# Side-chain replacements in a minibinder against an Alteromonas transglutaminase-like protein

A helical methionine, surrounded by binder side chains, marked the site studied here. It belonged to the target, a transglutaminase-like domain-containing protein from Alteromonas.

Target sequence: MRSSTRLSIGFSLLFGFAFTYTANAQSVPSMAEIGIELAEGQVLPLSKQINFELVSSNSNKLAINLANWDGVTAEQVSDNRLSITLSPMPRFMKPVQDKHSADSFVVDLSEPSTKAFVASYQQAYADAPFELEHLTAFVDSYIVDPNYIHGFNIASVVASQRSGDCTEYAVLTAALARALGMSAKVIIGTVIVEQNNSVNAFGHAWTEVWHDGQWHIVDSALYRLEATQHFYLPASELDNEGPGYGMGIVRTFVLMPEQLLSLRSKP

Starting minibinder, 85 residues: MSAAIKSLNGMMYRMTEELGKIYDEHPDYRMDVKEINKDLAQKLMNIVYKWKEEGLTDEEVVKRVKKLEKEAKKKVKKLLKKISQ

That methionine, target Met247, formed a nonpolar surface with Val250, Phe253 and Val254, against which the binder laid two helices. However plausible they seem, all structures and binding effects described here were computed, not measured. Each round altered the incumbent, meaning the best design so far, and was judged against it.

## 1. p.Tyr49Lys

Binder Tyr49, in helix 2, rested against target Ala32, His150 and Phe253 and hydrogen-bonded to His150. Lysine left predicted binding about the same, so the start remained the incumbent. Lys49 kept those contacts and bonded to the target's Met31 backbone, suggesting that its long chain could stand in for the ring.

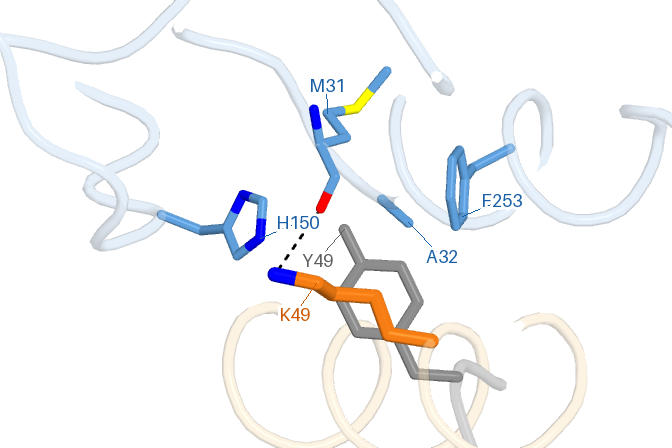
The p.Tyr49Lys replacement, old side chain gray and new orange, with target Met31, Ala32, His150 and Phe253 in blue. Each close-up shows one of several predicted models, with close polar atoms joined by dashes; the text follows the consensus of the predictions, so the two can differ.

## 2. p.Tyr13Asp

In helix 1, binder Tyr13 had no steady partner on the target. Aspartate was predicted to boost binding greatly, and this variant became the incumbent. Asp13 formed a salt bridge with target Arg251, so the gain probably came from giving that positive charge a negative neighbor.

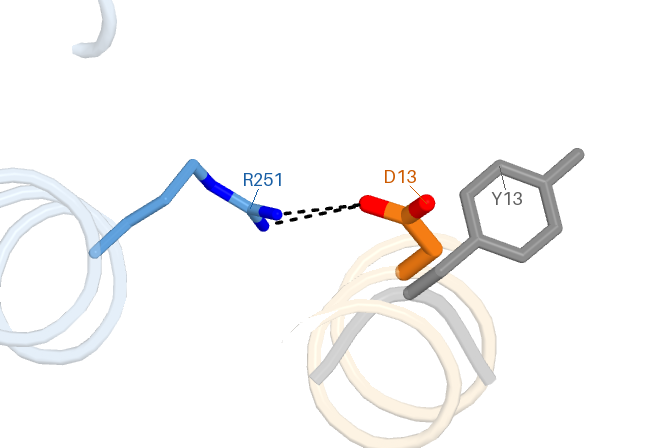
The p.Tyr13Asp replacement beside target Arg251.

## 3. p.Ile5Tyr/p.Met12Leu

Binder Ile5 touched target Ser57, Asn58 and Val254, while Met12, farther along helix 1, lay against target Met247, Val250 and Arg251. The pair of replacements was computed to be highly unfavorable and was dropped. Tyr5 lost Ser57, whereas Leu12 kept methionine's partners. A bulky ring or a branched chain may have fitted poorly, but neither was tested alone.

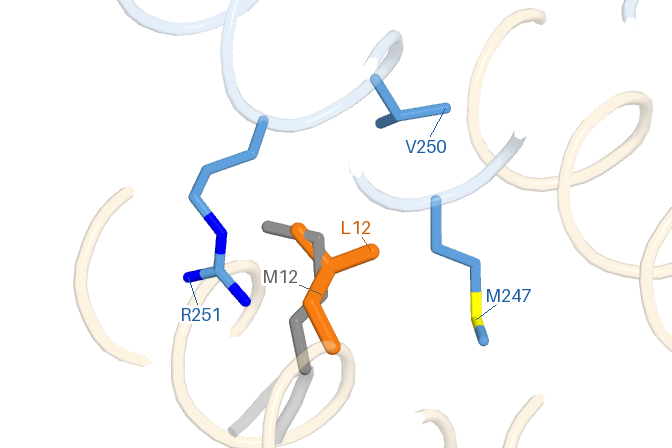
The p.Met12Leu replacement among target Met247, Val250 and Arg251.

## 4. p.Met12Asp

Binder Met12, seated against target Met247, Val250 and Arg251, next became aspartate. By the model, the variant was far less likely to bind, and methionine stayed. No reliable bound arrangement emerged, so new contacts could not be read. Burying a short, charged group against nonpolar residues was presumably costly, even near an arginine.

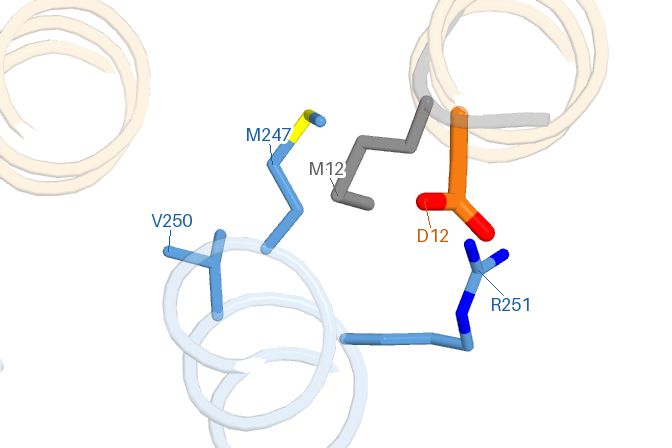
The p.Met12Asp variant overlaid on the earlier pose, with target Met247, Val250 and Arg251.

## 5. p.Tyr23His

Binder Tyr23, in helix 1, leaned on the target loop residues Phe105 and Pro243. Histidine was predicted to improve binding greatly and was carried forward. His23 kept both partners. Elsewhere, binder Arg30 gained salt bridges to target Asp108 and Glu111, and binder Asn9 bonded to target Arg251, although binder Met15 and Asn37 lost contacts. The smaller ring may have let the helices settle differently.

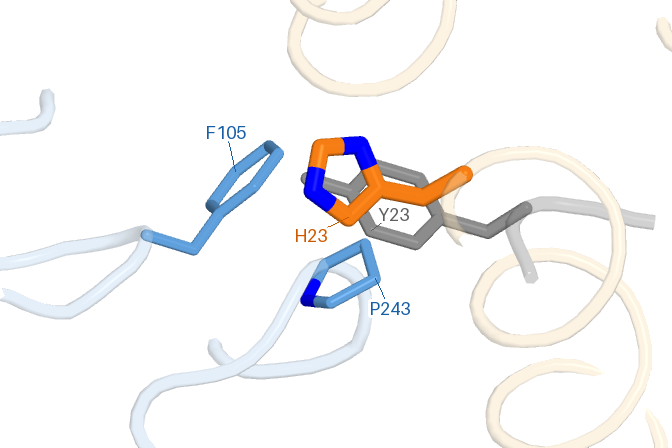
The p.Tyr23His replacement with target Phe105 and Pro243.

## 6. p.Arg30Lys

From helix 2, binder Arg30 paired with target Asp108 and Glu111 and bonded to the Phe105 backbone. Lysine was computed to be roughly neutral and was not adopted. It lost the Glu111 bridge but kept the other links and nestled against Phe105, which perhaps compensated.

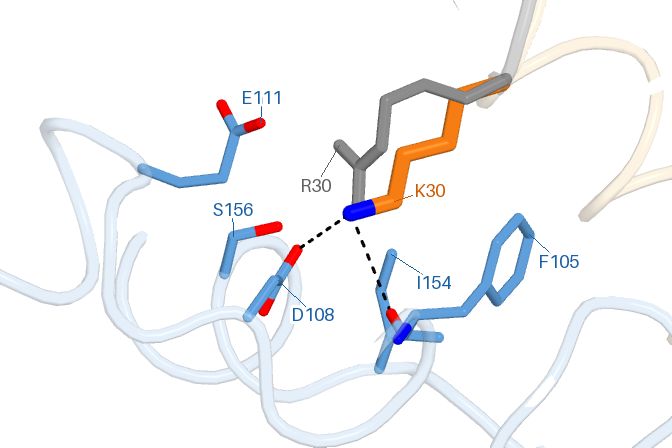
The p.Arg30Lys replacement near target Phe105, Asp108 and Glu111.

## 7. p.Thr16Glu

Binder Thr16, in helix 1, only grazed target Asn240, Gly244 and Met247. With glutamate, predicted binding hardly moved, and the incumbent stood. Glu16 hydrogen-bonded to Asn240, pressed against Gly244 and Met247, and formed a salt bridge with target Arg251. Binder Asn9 lost its bond to that arginine, possibly offsetting the gain.

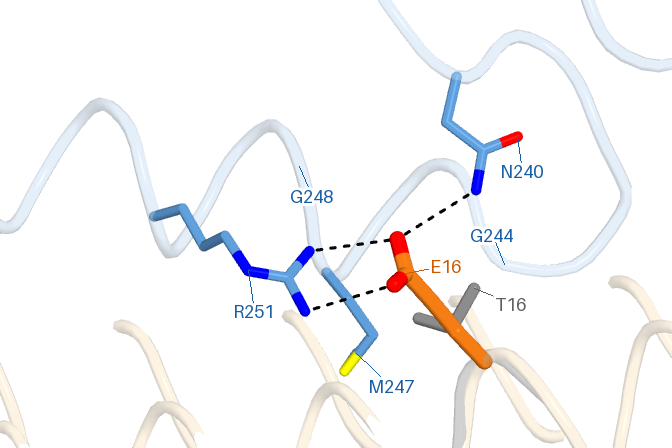
The p.Thr16Glu replacement with target Asn240, Gly244, Met247 and Arg251.

## 8. p.Ile5Thr/p.Asn37Trp

Binder Ile5 touched target Asn58, and binder Asn37, in helix 2, sat against target Gly244 and Tyr245. Together the replacements were predicted to impair binding severely, and neither was kept. Thr5 met target Val254, while Trp37 covered target Pro243, Gly244 and Met247. Binder Arg30 lost its salt bridges, suggesting a disturbance that spread from either site.

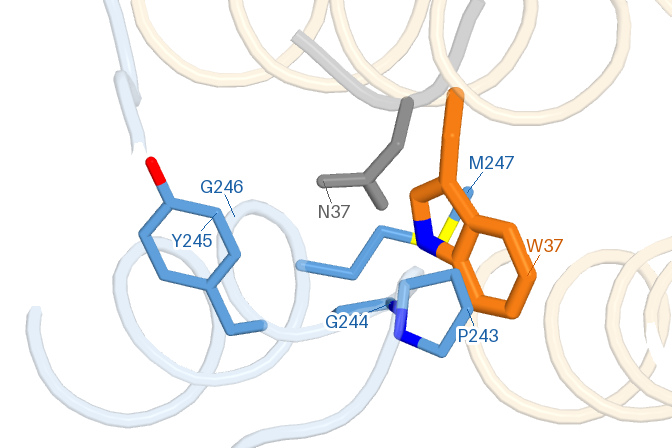
The p.Asn37Trp replacement along target Pro243 to Met247.

## 9. p.His23Trp/p.Met45Gly

Binder His23 contacted target Phe105 and Pro243, while Met45, in binder helix 2, nestled among target Phe152, Val250 and Phe253. This variant was far less likely to bind, by the model, and was set aside. Trp23 kept histidine's partners, but Gly45 merely brushed Val250, the binder shifted, and its Arg30 bridges broke. Glycine probably left a hollow and loosened the helix, though the larger ring may also have contributed.

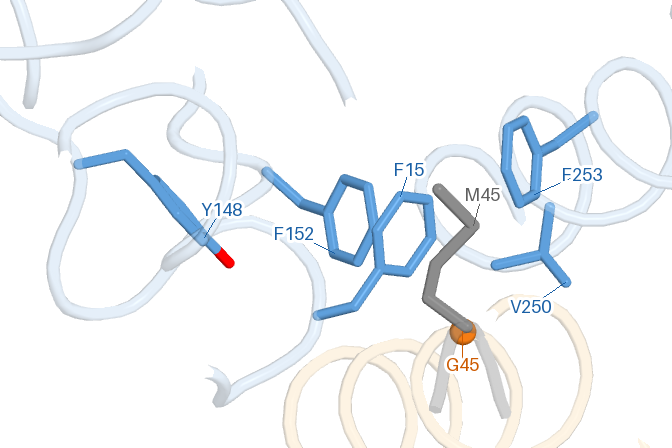
The p.Met45Gly replacement facing target Phe152, Val250 and Phe253.

## 10. p.Asn9Glu/p.Asn37Tyr

Binder Asn9, in helix 1, hydrogen-bonded to target Arg251, and binder Asn37 adjoined target Gly244 and Tyr245. The combination was predicted to diminish binding sharply, so both asparagines stayed. Glu9 scarcely reached target Lys61 and Arg251, and Tyr37 lay on target Pro243, Gly244 and Met247. The parallel with round 8 suggested that large rings suit position 37 poorly, although neither round isolated that effect.

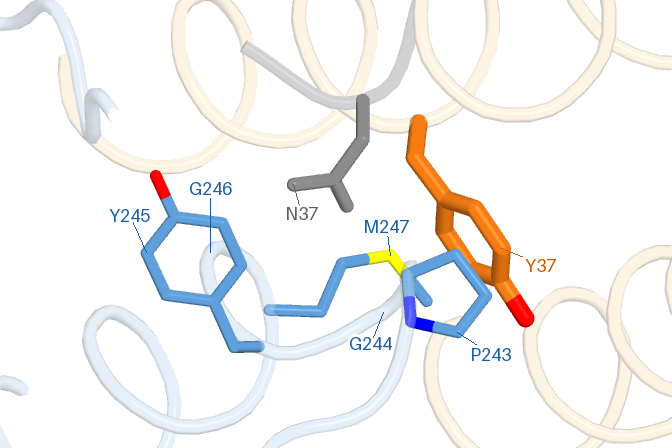
The p.Asn37Tyr replacement beside target Pro243 to Met247.

## 11. p.Asn9Asp/p.Tyr49Trp

In the incumbent, Asn9 bonded to target Arg251 and Tyr49 touched target Ala32. The variant was about as likely to bind, by the model, and was not retained. Asp9 formed a salt bridge with Arg251, and Trp49 reached target Phe253 as well as Ala32. These contacts did not explain the lack of gain.

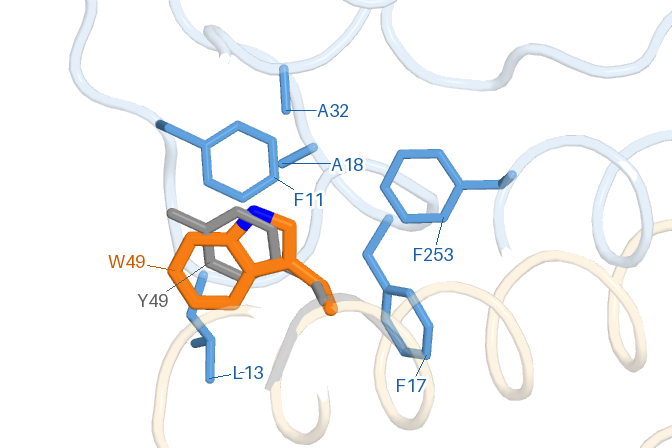
The p.Tyr49Trp replacement near target Ala32 and Phe253.

## 12. p.Leu8Pro/p.Glu53Asp

Binder Leu8, in helix 1, made glancing contact with target Val254, as did binder Glu53, in helix 2, with target Glu258. Computed to be strongly unfavorable, the two replacements were discarded. Neither new residue held a steady contact, the binder moved, and its Met12 lost target Val250. Proline lacks the amide hydrogen that a helix needs, making distortion a likely but unproven cause.

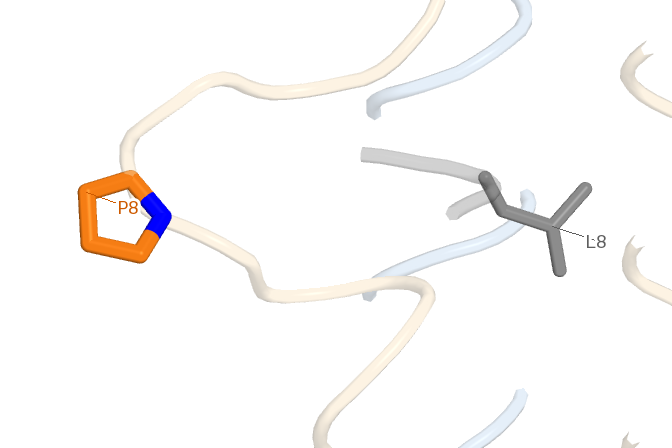
The p.Leu8Pro replacement, with the old binder overlaid on the new pose and no target residue near enough to draw.

## 13. p.Leu40Val/p.Glu53Phe

In binder helix 2, Leu40 lay on target Met247, and Glu53 skimmed target Glu258. These replacements were predicted to improve binding, and both entered the incumbent. Val40 still touched Met247, while Phe53 settled against target Ala32, Ile34 and Glu258. Trading an acid near another acid for a well-packed ring plausibly helped, but valine's share could not be separated.

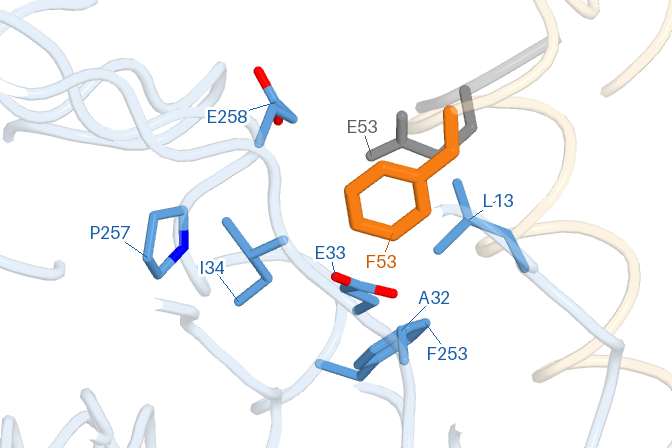
The p.Glu53Phe replacement among target Ala32, Ile34 and Glu258.

## 14. p.Tyr49Arg

Binder Tyr49 now touched target Ala32 and Phe253. Arginine made little difference to predicted binding, and tyrosine remained. Arg49 kept Phe253 and hydrogen-bonded to target His150 and the Met31 backbone, much as lysine had. The position apparently accepted various large side chains.

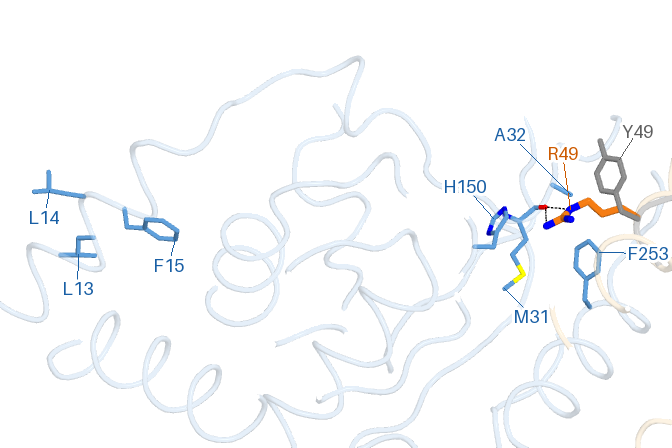
The p.Tyr49Arg replacement with target Met31, Ala32, His150 and Phe253.

## 15. p.Leu19Arg

Binder Leu19, in helix 1, rested on target Pro243. Arginine was predicted to diminish binding and was not kept. It found no steady target partner, and binder Asn37 lost its hold on target Tyr245 and Gly246. A nonpolar chain probably suited the proline ring better than a charged one.

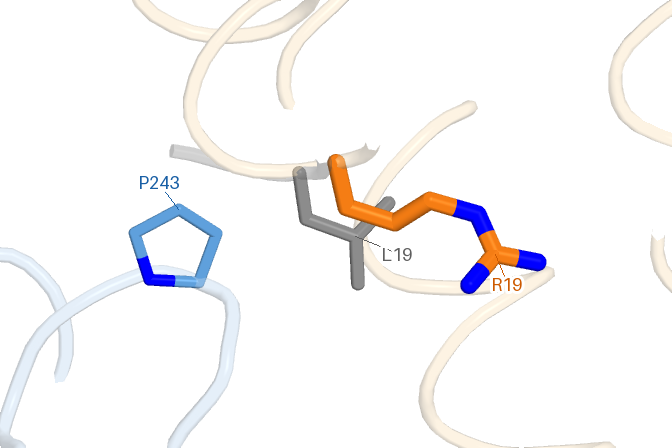
The p.Leu19Arg replacement near target Pro243.

## 16. p.Asn37Gln

Binder Asn37 touched target Gly244 and Tyr245 and bonded to the Gly246 backbone. The longer amide was computed to be about neutral, leaving the incumbent in place. Gln37 added hydrogen bonds to target Tyr245 and the Phe152 backbone, but binder Met15, Leu19 and Val40 lost their packing. The gains and losses may have cancelled.

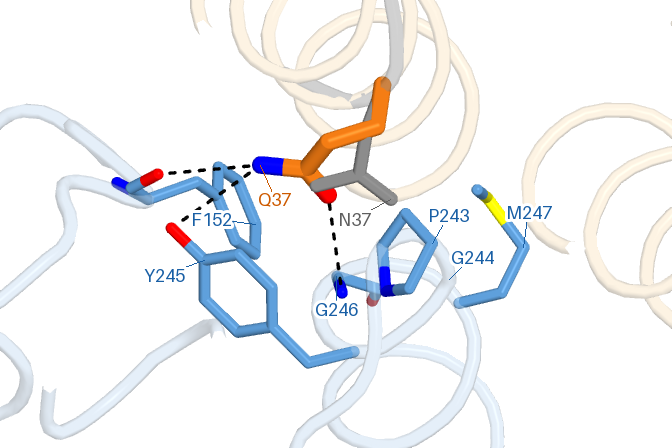
The p.Asn37Gln replacement with target Phe152, Pro243, Tyr245 and Gly246.

## 17. p.Asp13Gly/p.Phe53Asp

Binder Asp13 paired with target Arg251, and binder Phe53 lay against target Ala32, Ile34 and Glu258. Replacing both was predicted to impair binding, so the incumbent held. Gly13 made only faint contact with Arg251, and Asp53 with Ala32. Losing the salt bridge, the ring's packing or both could account for the decline.

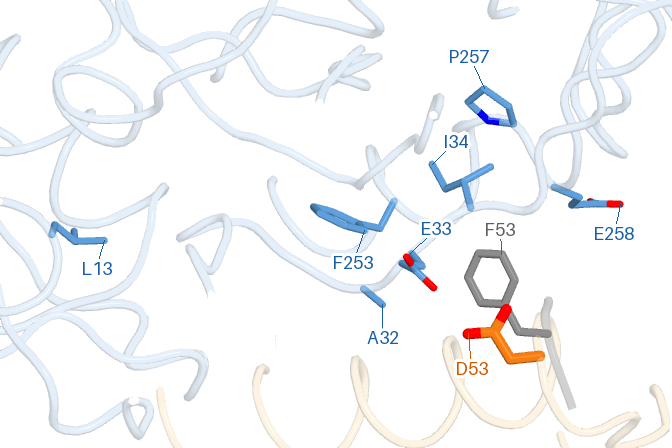
The p.Phe53Asp replacement near target Ala32, Ile34 and Glu258.

## What the predictions favored

The best design came from round 13 and carried p.Tyr13Asp/p.Tyr23His/p.Leu40Val/p.Glu53Phe. By the model, it was far more likely to bind than the start, and its interface was predicted with confidence.

Final sequence: MSAAIKSLNGMMDRMTEELGKIHDEHPDYRMDVKEINKDVAQKLMNIVYKWKFEGLTDEEVVKRVKKLEKEAKKKVKKLLKKISQ

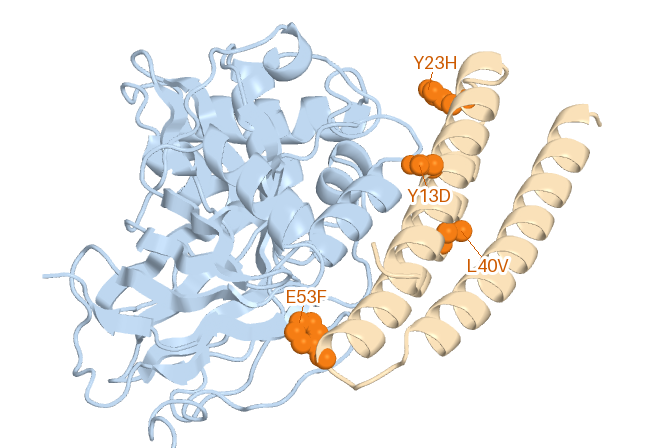
The final complex, target pale blue and binder pale orange, with side chains that differ from the start as orange spheres.

The predictions favored a nonpolar center, with binder Met12, Ala41, Leu44, Met45 and Val48 covering target Phe152 and the helix from Met247 to Val254. Around it, the clearest preferences were for aspartate at binder position 13, facing target Arg251, and for histidine's compact ring at 23. Weaker evidence supported a nonpolar chain at binder position 19, a positive charge at 30, an amide at 37 and phenylalanine at 53, tested alongside valine at 40. Position 49 tolerated aromatic and long basic side chains.

In the binder, the predictions disfavored aspartate at 12 and arginine at 19. Paired replacements also cautioned against changing Ile5, and against proline at 8, leucine at 12, large rings at 37 and glycine at 45. Extra hydrogen bonds or salt bridges alone did not guarantee better predicted binding.